Our target is an HTH merR-type domain-containing protein from Eubacteriales.

Here is its sequence: MDDVLMRIGEIAAFFGVSVKALRVYEKMGILKPVKVDEKTGYRYYTADQVKQLDAILELRELGFSLLEIQKLLESIMTKEQYMEVLVHKKIMWQDKIFQAQDRIDAIDEVIEKLETSLPPVKLHELTEDERAALLNRIACLDVSLHDLHGRNILTEALWL

And here is the minibinder we start from: VNKKQRKAARRLMREFIDYARENAKEEKIRKVFDELLELIKELGISKGFADFLKKVLEKQKKQ

Every structure and binding effect you will meet is a computed prediction, unmeasured and possibly mistaken.

## Design 1: positions 10, 13 and 18

Given R to M at position 10, M to I at position 13 and D to I at position 18, all in the binder's first helix, predicted binding drops sharply. In the starting design, our baseline, R10 forms salt bridges with the target's D54, E58 and E61, M13 rests against its F14 and V50, and D18 pairs with its K51. The variant has no reliable pose. Losing those charge pairs is a plausible cause, but we cannot separate the mutations.

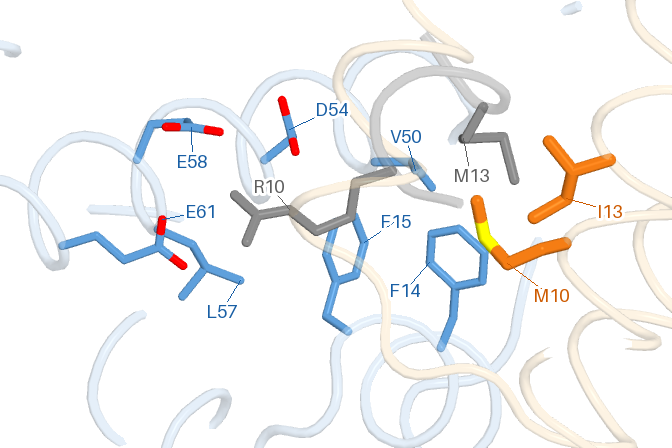
R to M at position 10 and M to I at position 13, overlaid on the earlier pose near target F14, D54 and E61, with old side chains gray, new ones orange and target residues blue. Throughout, dashed lines are the polar contacts of just the one model drawn; the description keeps to bonds found in a majority of the models.

## Design 2: position 14

With R to Q at position 14, the variant's modelled affinity is seemingly far below the baseline's. The binder's R14, in helix 1, lies against the target's D54 and forms a salt bridge with it. Glutamine is polar but shorter and uncharged, and the complex no longer settles convincingly, which suggests the charge matters here.

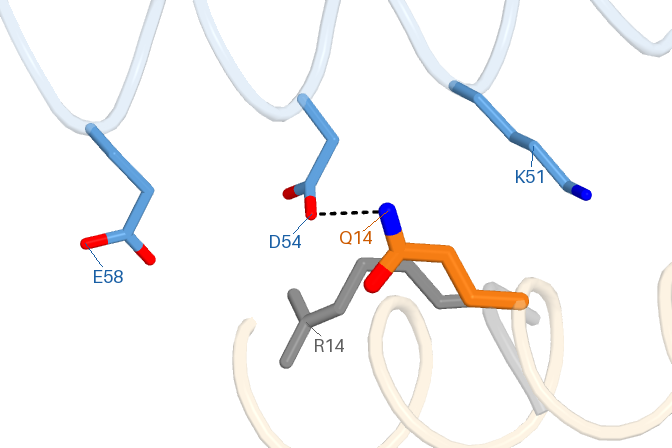
R to Q at position 14, with target K51, D54 and E58.

## Design 3: positions 20, 45 and 46

Together, A to F at position 20, I to M at position 45 and S to M at position 46 are predicted to destabilize the complex greatly. The binder's A20 only grazes target M1. In the binder's loop, I45 leans on target F14 and S46 brushes target E10. Added bulk may fit poorly, but without a trustworthy pose we cannot say where.

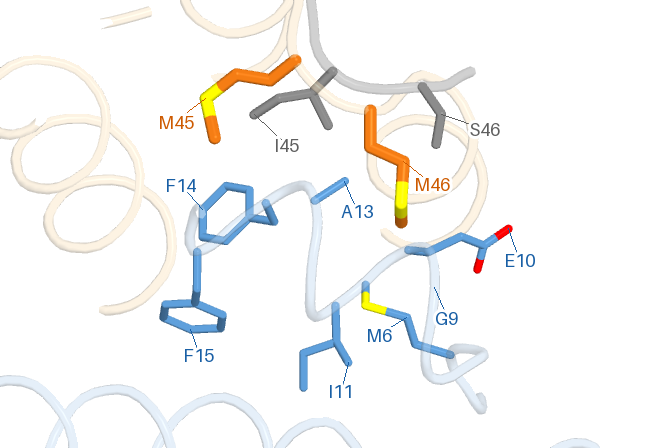
I to M at position 45 and S to M at position 46, overlaid on the earlier pose near target E10 and F14.

## Design 4: position 21

Next we assess R to N at position 21, and this variant is expected to bind about as strongly as the baseline. The binder's R21, in helix 1, pairs with the target's D2 and D48 but also sits near its positive K51. Asparagine makes only glancing contact with D48. Perhaps the lost attraction and the relieved repulsion cancel.

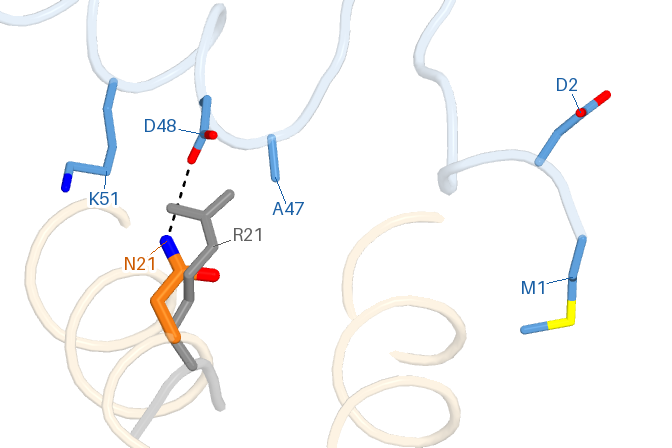
R to N at position 21, with target D2, D48 and K51.

## Design 5: position 52

By the model's reckoning, F to W at position 52 makes a stronger binder. In helix 3, F52 sits against the target's V4, L5, M6 and A47. Tryptophan keeps all but L5 and adds a hydrogen bond to the backbone of V4, while the binder's M13 picks up target F15 and D54. A larger ring that can also donate a hydrogen bond seems to suit this patch. This becomes our baseline.

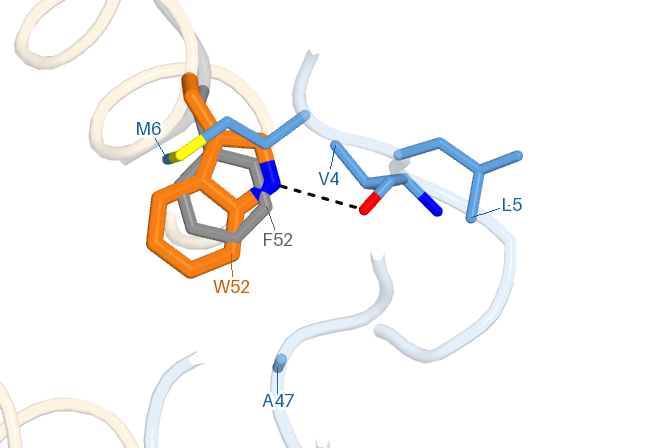
F to W at position 52, with target V4, L5, M6 and A47.

## Design 6: positions 18, 21 and 52

If we make D to F at position 18, R to K at position 21 and W to F at position 52, binding is predicted to suffer. The binder's F18 finds no stable partner where aspartate paired with target K51. Its K21 keeps target D48, loses D2 and sits near the like-charged K51, and its F52 gives up the backbone hydrogen bond. Undoing the tryptophan probably contributes, though the others may too.

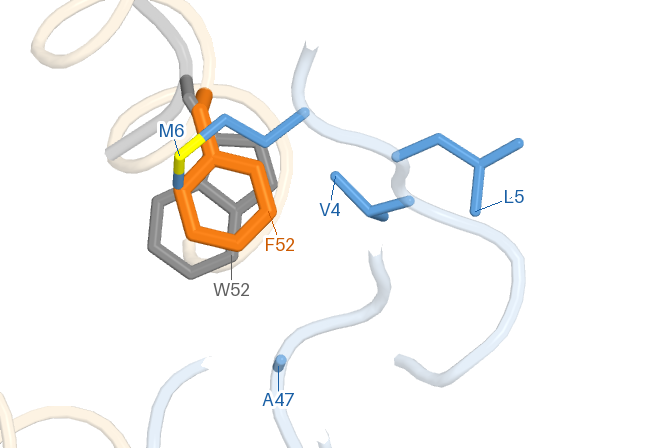
W to F at position 52, with target V4, L5, M6 and A47.

## Design 7: positions 20, 48 and 59

Given A to V at position 20, G to K at position 48 and K to Y at position 59, computed binding stays roughly level. Valine touches target M1, as alanine does. In helix 3, the new K48 reaches target E10 but also approaches the positive R7. Y59 trades a salt bridge with target D3 for a hydrogen bond to the backbone of M1. Gains and losses may balance, and we keep the baseline.

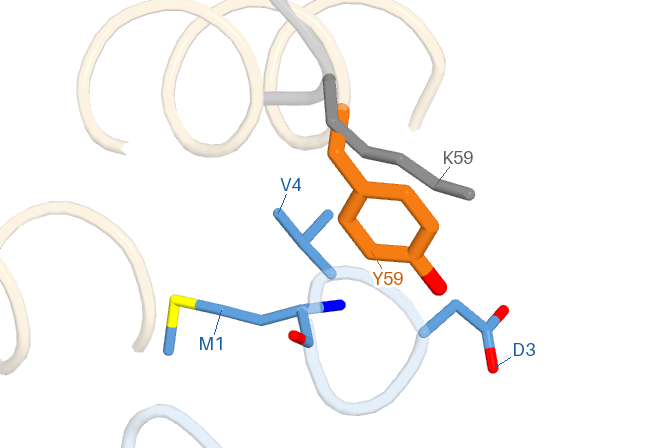
K to Y at position 59, with target M1, D3 and V4.

## Design 8: position 20

For A to M at position 20, predicted affinity appears much the same as the baseline's. The longer side chain still meets just the target's M1, and the binder's I40 gains contact with target F14. A chain end is often mobile, so covering more of M1 may offer little. We leave this mutation behind.

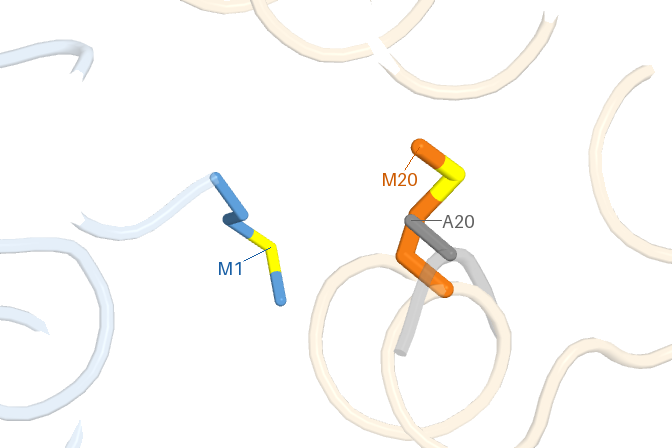
A to M at position 20, with target M1.

## Design 9: position 10

The computed effect of R to Y at position 10 is a severely destabilized complex. The baseline's R10 lies on target F15, hydrogen-bonds to the backbone of D54 and forms salt bridges with D54 and E61. Tyrosine gives no dependable pose, presumably because a rigid, neutral ring cannot satisfy that acidic cluster.

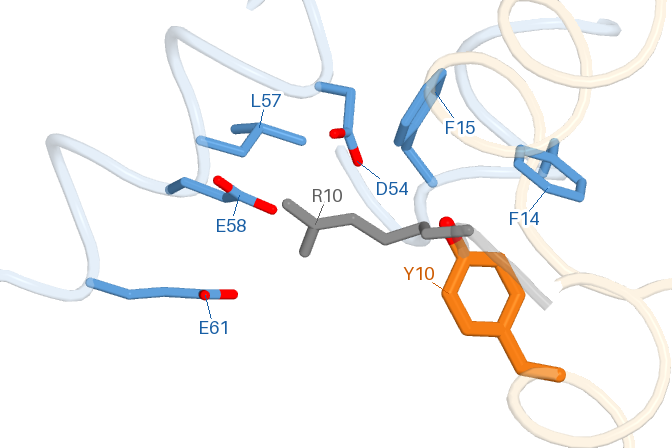
R to Y at position 10, overlaid on the earlier pose near target F15, D54 and E61.

## Design 10: position 36

When we test L to P at position 36, the variant is predicted to bind far less strongly than the baseline. From helix 2, the binder's L36 helps cover target F14. Proline is shorter and tends to break helices, so the lack of a clear pose could reflect damage to the fold as well as lost packing.

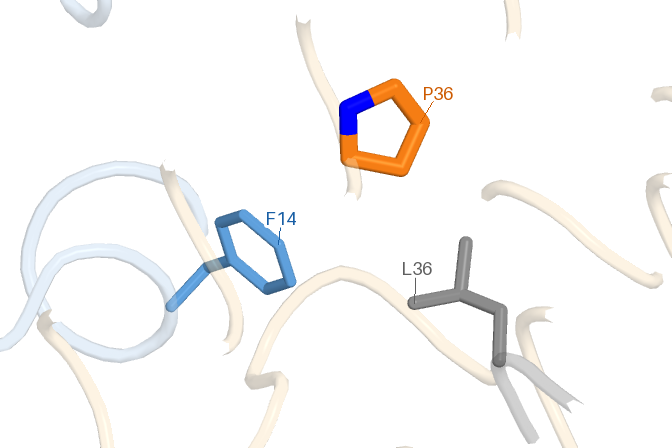
L to P at position 36, overlaid on the earlier pose near target F14.

## Design 11: position 45

As the model sees it, R to replace I at position 45 makes a much weaker binder. The baseline's I45 nestles against the target's A13 and F14, and with arginine no convincing arrangement emerges. A charged group is likely unwelcome on this nonpolar surface.

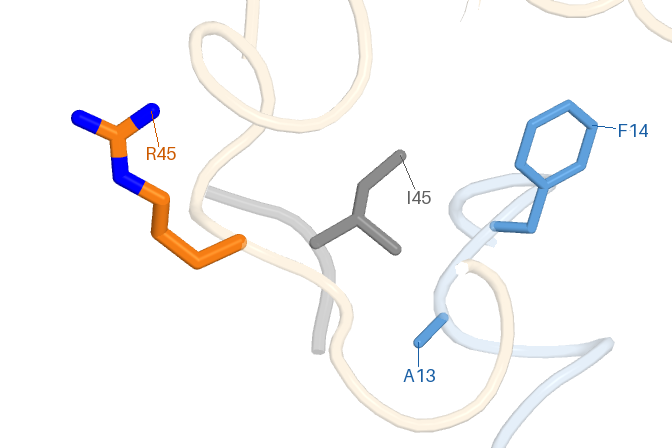
I to R at position 45, overlaid on the earlier pose near target A13 and F14.

## Design 12: position 45 again

With I to W at position 45, binding would probably be compromised, the model says. Tryptophan holds no lasting contact with the target, where isoleucine touches A13 and F14. Being hydrophobic is apparently not enough, and size and shape seem to count too.

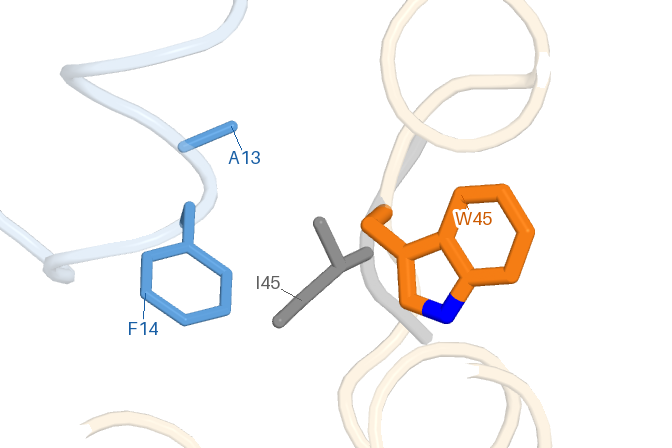
I to W at position 45, with target A13 and F14.

## Design 13: positions 14, 45 and 55

Given R to Q at position 14, I to L at position 45 and K to R at position 55, modelled binding falls steeply. The original residues meet target D54, A13 and F14, and V4, respectively, and the variant's placement is uncertain. Glutamine at 14 was very costly alone and could explain this, so we learn little about the other mutations.

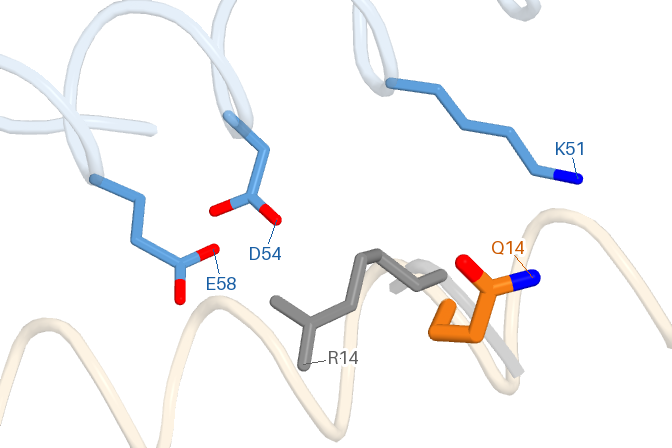
R to Q at position 14, with target K51, D54 and E58.

## Design 14: positions 21, 48 and 59

With R to Q at position 21, G to K at position 48 and K to Y at position 59, predicted affinity is seemingly far higher than the baseline's. The binder's Q21 exchanges salt bridges to target D2 and D48 for hydrogen bonds to D48 and K51; a neutral amide can partner either charge. Its K48 forms a salt bridge with target E10, though still near R7. Its Y59 lies on target D3 and V4 without lysine's salt bridge.

The mutations at 48 and 59 also appeared in design 7, with no net gain. That points toward glutamine, but position 20 differs too, and Q21 is never tested alone. We carry all three into the new baseline.

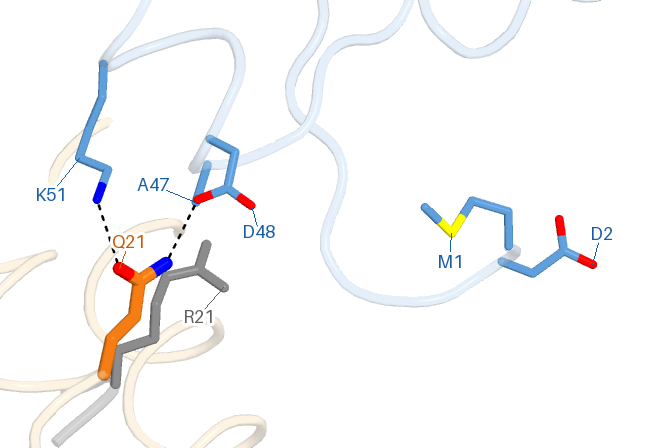
R to Q at position 21, with target D2, D48 and K51.

## Design 15: positions 10, 21 and 48

Combining R to L at position 10, Q to D at position 21 and K to R at position 48 is predicted to destabilize the complex badly. No pose is credible. Leucine cannot replace the salt bridges to target D54, E58 and E61, aspartate may be repelled by target D48, and arginine retains the charge facing target E10. Earlier results make position 10 the leading suspect, without isolating it.

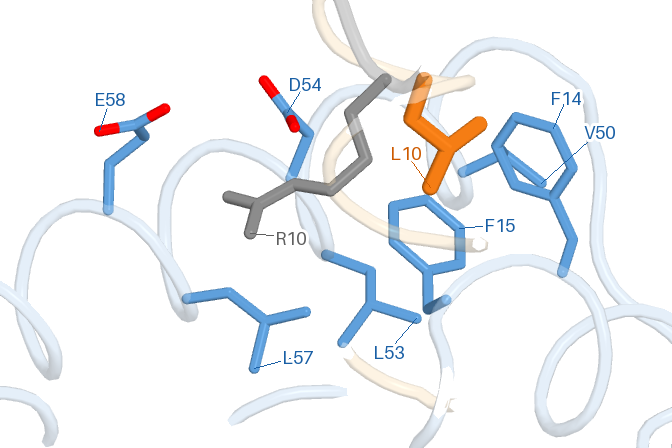
R to L at position 10, overlaid on the earlier pose near target F15, D54 and E58.

## Design 16: position 49

We assess F to R at position 49, and the variant is expected to bind much less strongly than the baseline. The binder's F49, in helix 3, packs against target F14. Arginine leaves the docking unresolved, probably because it brings charge into a hydrophobic cluster.

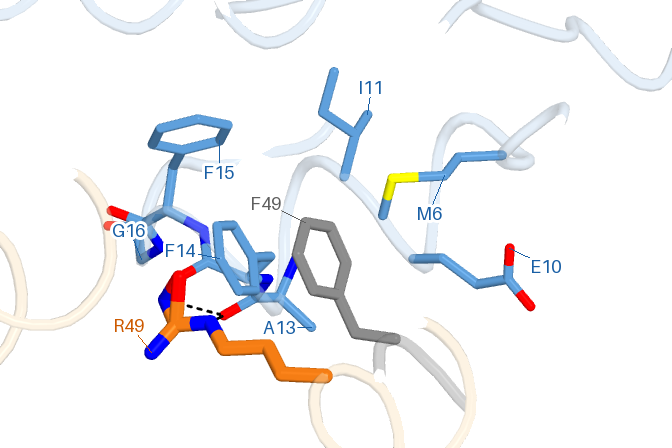
F to R at position 49, with target F14 and its neighbours, including M6 and F15.

## What this target wants

The best is design 14, predicted to bind far better than our starting point, with a confidently modelled interface. It carries Q21, K48, W52 and Y59.

Here is its sequence: VNKKQRKAARRLMREFIDYAQENAKEEKIRKVFDELLELIKELGISKKFADWLKKVLEYQKKQ

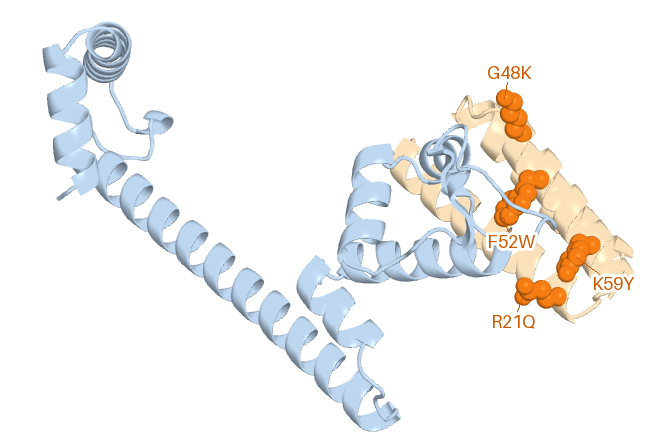
The final complex, with the target pale blue, the binder pale orange and side chains that differ from the start as orange spheres.

The predictions favor arginines at binder positions 10 and 14, facing the target's acidic D54, E58 and E61. They favor hydrophobic cover for target F14, supplied by the binder's M13, L36, I40, I45 and F49. At 52 they prefer tryptophan, which in the final model spreads across target V4, L5, M6, T46, A47 and V50, although its earlier hydrogen bond is no longer seen.

Glutamine at 21, linking target D48 and K51, is favored as a set with K48 and Y59. Position 20 tolerates valine or methionine without evident gain. What the predictions warn against is neutralizing position 10 or 14, putting arginine at 45 or 49, forcing a large ring into 45, or placing proline at 36 in helix 2.